Designing a nanobody against a Streptomyces HxlR family regulator

A glutamate stands out on the target, a Streptomyces transcriptional regulator of the HxlR family, its negative charge set amid a mostly helical patch rich in alanine and leucine. Every structure and outcome here reflects a computer model's picture of the interface, and none is a laboratory measurement.

Target sequence: MLLAHGQAAVHRQDLETLDLVGDKWSMLVIGALAVGDARCSDLDTTIPAISRRMLTLTLKRLQRSGLVDRTAYAEVPPRVEYSLTGLGASLLSAIEPLAAWSAEQRTEIRRHQDAYDMSATRST

Starting nanobody: QVQLVETGGGLVQAGGSLRLSCAASGRNLRLYEYAWFRQAPGTEREFVALISFLGVTLYADSVKGRFVISRDNDKNMAYLQMNSLKSEDTAIYYCGAARPLLMLSDDYEENIDYWGQGTQVTVSS

Numbering runs sequentially along each chain, not by an antibody scheme. Initially, the binder's CDR2 loop sits against that glutamate, Glu96, while CDR1 meets target Val35 and CDR3 spreads across the neighboring helices. Each round mutates the baseline, the best design so far, and is compared with it.

Round 1. What does L104Y+N111Y do in CDR3?

Prediction: It scores above the start and becomes the baseline. Binder Leu104 touched only target Ala99; Tyr104 also reaches Met27 and Leu28 and hydrogen-bonds to the Val21 backbone. Binder Tyr111 rests on target Leu28 and Pro48, where asparagine only grazed Pro48. The rings probably cover more hydrophobic surface, though neither earns separate credit.

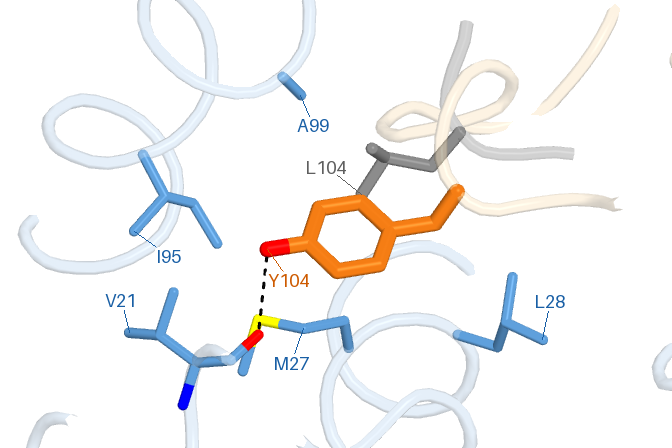
L104Y, old side chain gray and new orange, with target Val21, Met27, Leu28 and Ala99 in blue. In every panel, a dashed line is a polar contact in that particular model; the discussion ignores those that don't recur across predictions.

Round 2. How does R99K+Y104F+Y108E fare?

Prediction: Binding is far weaker in the model, which finds no reliable placement. In the baseline, these CDR3 residues hydrogen-bond to the target: Arg99 to the Thr46 backbone, Tyr104 to the Val21 backbone and Tyr108 to Arg106. Disturbing them together may cost too much.

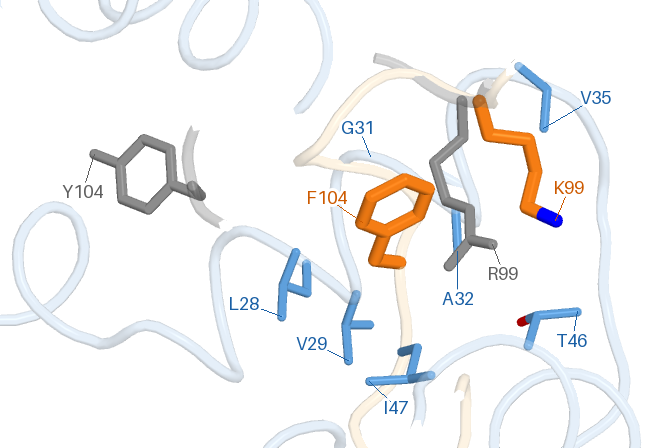
R99K+Y104F overlaid on the earlier pose, near target Leu28, Val35 and Thr46.

Round 3. What about L101N+M103L, also in CDR3?

Prediction: The pair scores far below the baseline, and its position is uncertain. Binder Leu101 lay against target Met27, Leu92 and Ile95, oily surroundings that probably suit polar asparagine poorly. Branched leucine may also fit less well than binder Met103 over target Ala99, Ala100 and Ala103.

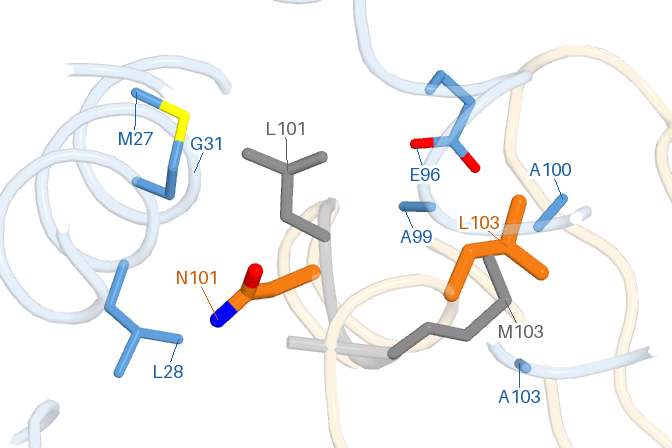
L101N+M103L overlaid on the earlier pose, near target Met27, Ala99 and Ala103.

Round 4. What comes of L31A+F53R?

Prediction: It is predicted to improve binding and is carried forward. In CDR2, Arg53 keeps phenylalanine's contacts with target Leu92 and Glu96, adding a salt bridge to Glu96 and a hydrogen bond to Ser93. In CDR1, Ala31 settles against target Val35, which leucine only brushed. Binder Ser52 loses its hydrogen bond to Glu96. Charge pairing plausibly helps, but the smaller alanine may contribute too.

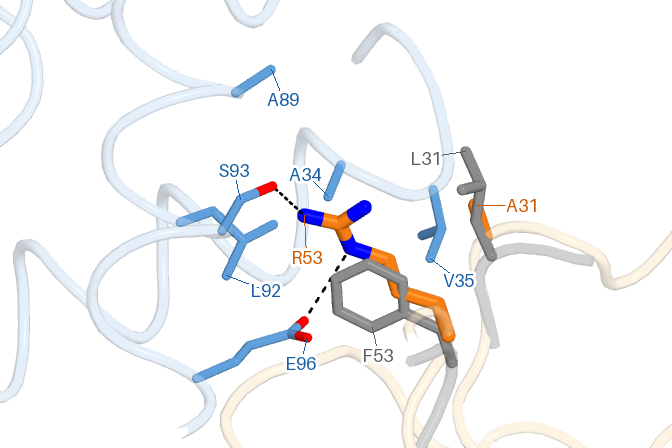
L31A+F53R with target Val35, Leu92, Ser93 and Glu96.

Round 5. Does Y32I+L54W change things?

Prediction: Modelled binding is much weaker, with no dependable arrangement. Tyr32 in CDR1 leaned on target Val35, and Leu54 in CDR2 on target Ser93 and Glu96. Tryptophan may crowd that helix, or isoleucine may be a poor substitute for the ring.

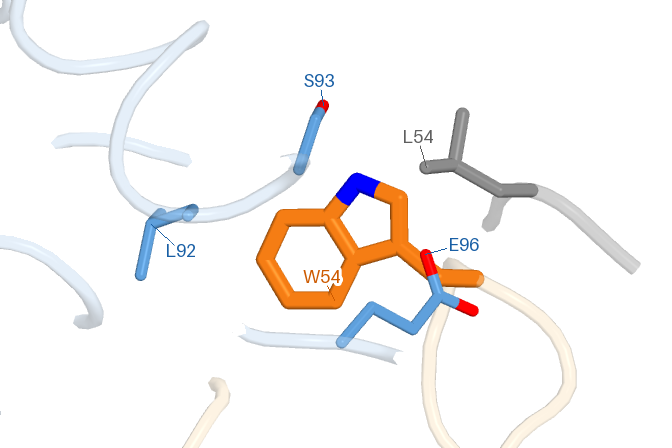
L54W beside target Leu92, Ser93 and Glu96.

Round 6. Where does Y104F+Y111R land?

Prediction: It scores about level with the baseline, which stays. Binder Phe104 gives up target Val21, Met27 and Leu28 for Ile95 and Ala99, while Arg111 only skims Leu28. Binder Glu110 leaves target Pro48, and binder Ser52 regains its bond to Glu96. Gains may offset losses, so neither tyrosine appears indispensable here.

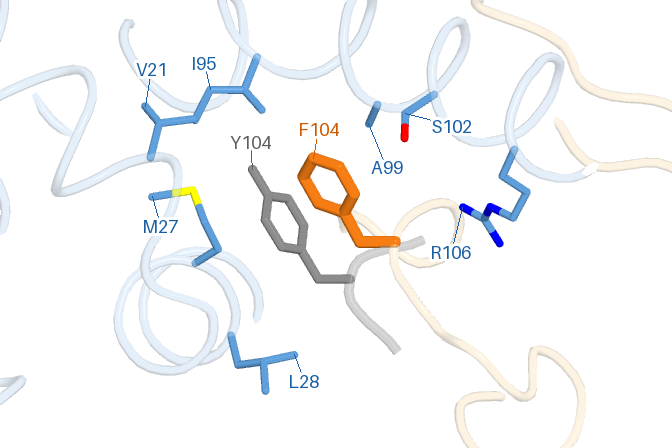
Y104F among target Val21, Met27, Ile95 and Ala99.

Round 7. What happens with P100R+M103I+Y104E?

Prediction: These CDR3 mutations are expected to impair binding severely, and no trustworthy complex emerges. Binder Pro100 fitted against target Gly31, Ala34 and Leu92, Met103 against alanines, and Tyr104 against Met27 and Leu28. Putting charges on this nonpolar surface is a likely problem, although isoleucine could share the blame.

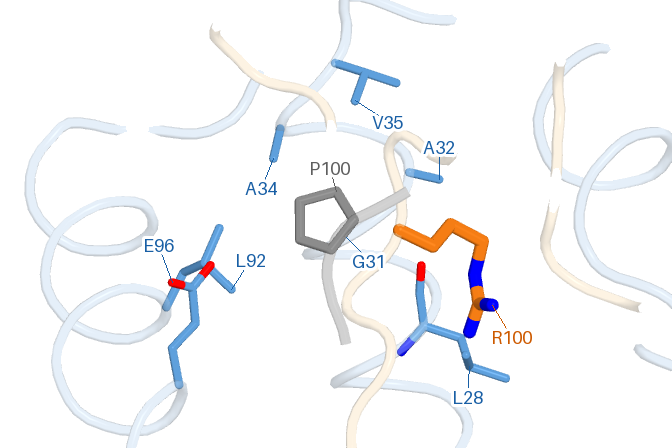
P100R overlaid on the earlier pose, near target Gly31, Ala34 and Leu92.

Round 8. And L58I+P100V?

Prediction: It falls far below the baseline, without a convincing placement. Leu58 in CDR2 contacted target Ala103 and Glu104. Both replacements remain hydrophobic, which points to shape: isoleucine branches nearer the backbone, and valine lacks the proline ring that may hold CDR3 against target Gly31.

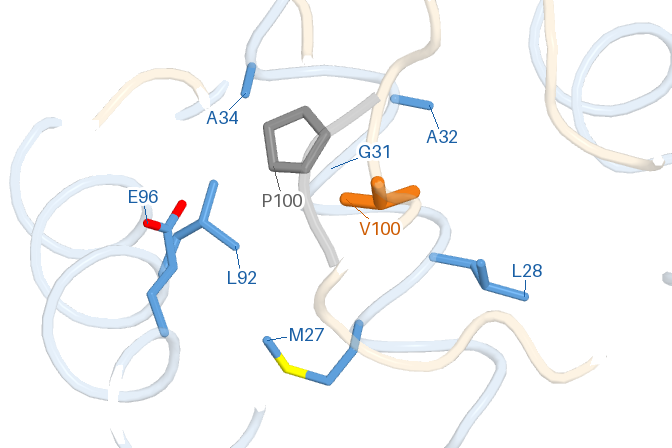
P100V near target Gly31, Ala34 and Leu92.

Round 9. What is the effect of R53P+Y111S?

Prediction: Predicted binding is weaker. Binder Pro53 scarcely reaches target Glu96, losing arginine's salt bridge and its contacts with Leu92 and Ser93. Binder Ser111 lets go of target Leu28 and Pro48. The returning bond from binder Ser52 to Glu96 apparently cannot make up for these shorter side chains.

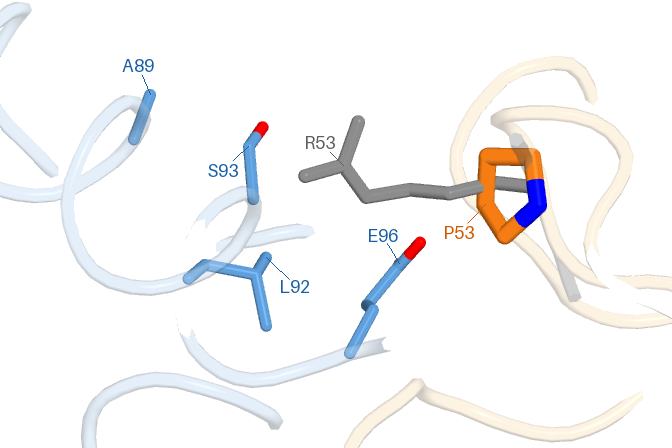
R53P with target Leu92, Ser93 and Glu96.

Round 10. How does R53V+M103F compare?

Prediction: It scores far below the baseline, and the model cannot place it reliably. Valine cannot reproduce binder Arg53's salt bridge to target Glu96, and rigid phenylalanine may sit badly where flexible Met103 covered target Ala99 and Ala103.

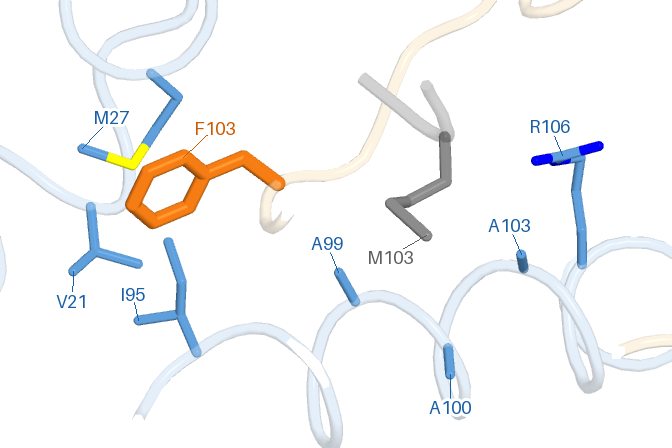
M103F overlaid on the earlier pose, near target Ala99, Ala103 and Arg106.

Round 11. What does S52M+V56G+L101F bring?

Prediction: Predicted binding is far stronger, making this the new baseline. In CDR2, Met52 lies across target Glu96, Ala99 and Ala100, where serine only grazed Glu96; Gly56, like valine, hardly meets Ala100. The backbones of binder Arg53 and Leu54 now hydrogen-bond to Glu96, though Arg53 packs less against it. Binder Asn28 replaces Arg27 in bonding to the target's Val35 backbone.

Meanwhile, binder Phe101 merely brushes target Leu28, abandoning leucine's contacts with Met27, Leu92 and Ile95, and binder Lys64 loses a salt bridge to target Glu104. A better seated CDR2 may outweigh these losses, but no mutation is tested alone.

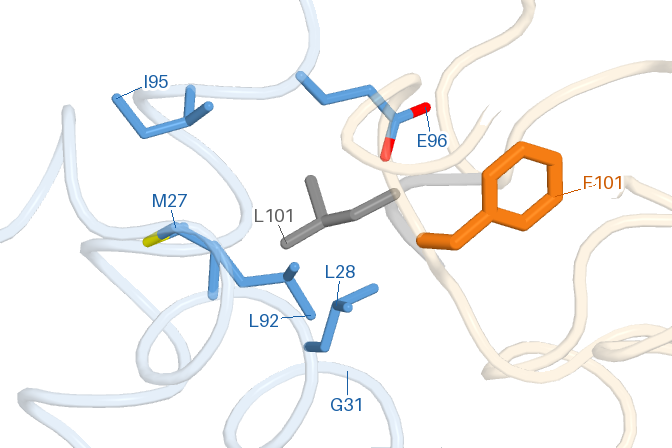
L101F with target Met27, Leu28, Leu92 and Ile95.

Round 12. What follows from F101D+Y104V?

Prediction: It is predicted to impair binding greatly, leaving the complex unresolved. Although binder Phe101 made little contact, aspartate brings a charge near hydrophobic surface. Valine probably cannot span target Lys24, Met27 and Leu28 as binder Tyr104 did, and has no hydroxyl to offer Val21.

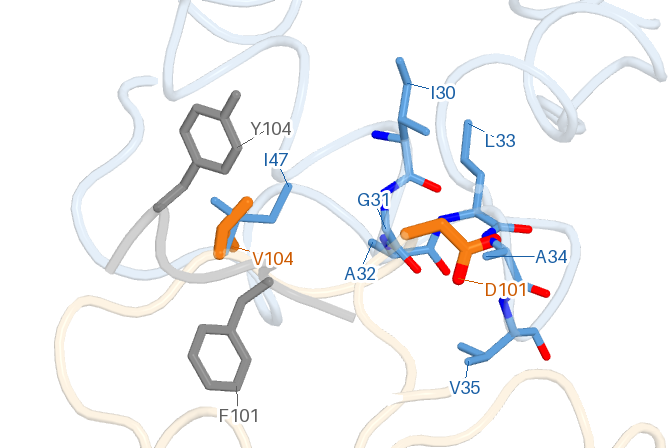
F101D+Y104V overlaid on the earlier pose, near target Gly31, Ala32 and Val35.

Round 13. How does R99K+Y111I turn out?

Prediction: The variant scores far below the baseline. Binder Lys99 still meets target Ala32 and Val35 but loses Thr46, including the backbone hydrogen bond, suggesting that charge alone cannot replace arginine. Binder Ile111 comes away from target Leu28 and Pro48, and binder Tyr108 loses its bond to Arg106. New packing by binder Asn28 on Val35 does not appear to compensate.

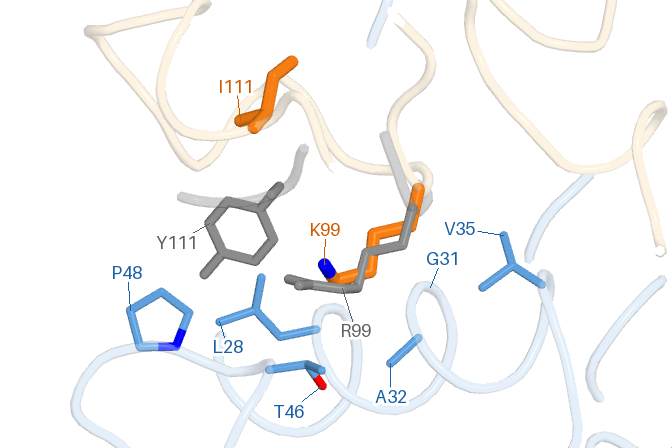
R99K+Y111I with target Leu28, Val35, Thr46 and Pro48.

Round 14. What about P100S+M103V?

Prediction: Computed binding is much weaker. Binder Ser100 keeps target Gly31 but loses Ala34 and Leu92, while binder Val103 leaves Ala103 and hardly reaches Ala99. Although binder Tyr111 gains target Ile47, the smaller side chains probably leave too much nonpolar surface uncovered.

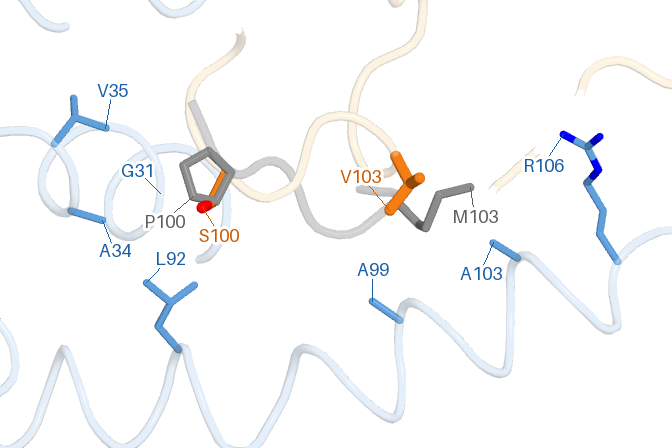
P100S+M103V with target Gly31, Ala34, Leu92 and Ala99.

Round 15. What results from L54Y+G55S+Y104F?

Prediction: It scores far below the baseline. In CDR2, Tyr54 still touches target Glu96 but loses leucine's backbone bond to it and the Ser93 contact; Ser55 lacks even glycine's glancing contact. Binder Phe104 retains only target Met27. Since Y104F was tolerated in round 6, the CDR2 mutations are plausible culprits, though the surrounding sequence now differs.

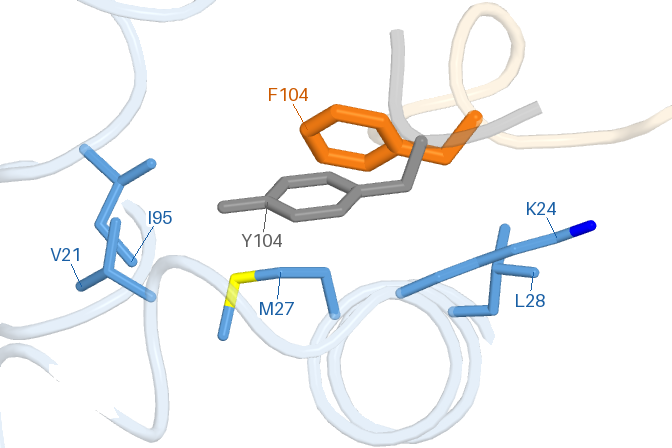
Y104F with target Val21, Lys24, Met27 and Leu28.

Which design comes out best?

The round 11 design, carrying L31A+S52M+F53R+V56G+L101F+L104Y+N111Y, scores far above the start and has a confidently predicted interface.

Final nanobody: QVQLVETGGGLVQAGGSLRLSCAASGRNLRAYEYAWFRQAPGTEREFVALIMRLGGTLYADSVKGRFVISRDNDKNMAYLQMNSLKSEDTAIYYCGAARPFLMYSDDYEEYIDYWGQGTQVTVSS

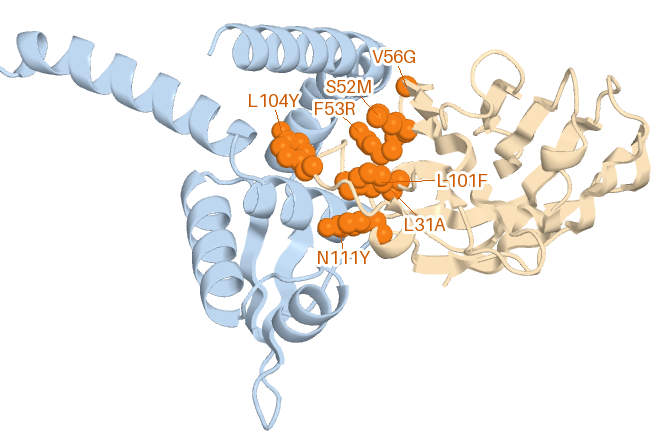
The final complex, target pale blue and binder pale orange, with side chains that differ from the start as orange spheres.

What does this target want from a binder?

The predictions favor a CDR2 that surrounds target Glu96, with a positive Arg53, backbone hydrogen bonds from Arg53 and Leu54, and a long, nonpolar Met52 reaching the adjacent alanines. In CDR1, Asn28, small Ala31 and aromatic Tyr32 gather around target Val35.

In CDR3, they favor Arg99 for the target's Thr46 backbone, compact Pro100 against Gly31 and Ala34, a hydrophobic residue at 101, and unbranched Met103 over Ala99 and Ala103. Binder Tyr104 and Tyr111 cover the target around Leu28 and Pro48, with some latitude, while binder Asp106 and Tyr108 engage target Arg106.

The predictions disfavor designs with acidic residues at binder positions 101, 104 or 108, large rings at 54, short nonpolar residues at 53, or substitutes for Arg99, Pro100 and Met103, even similar ones. Because every round combines mutations, each of these preferences remains an inference.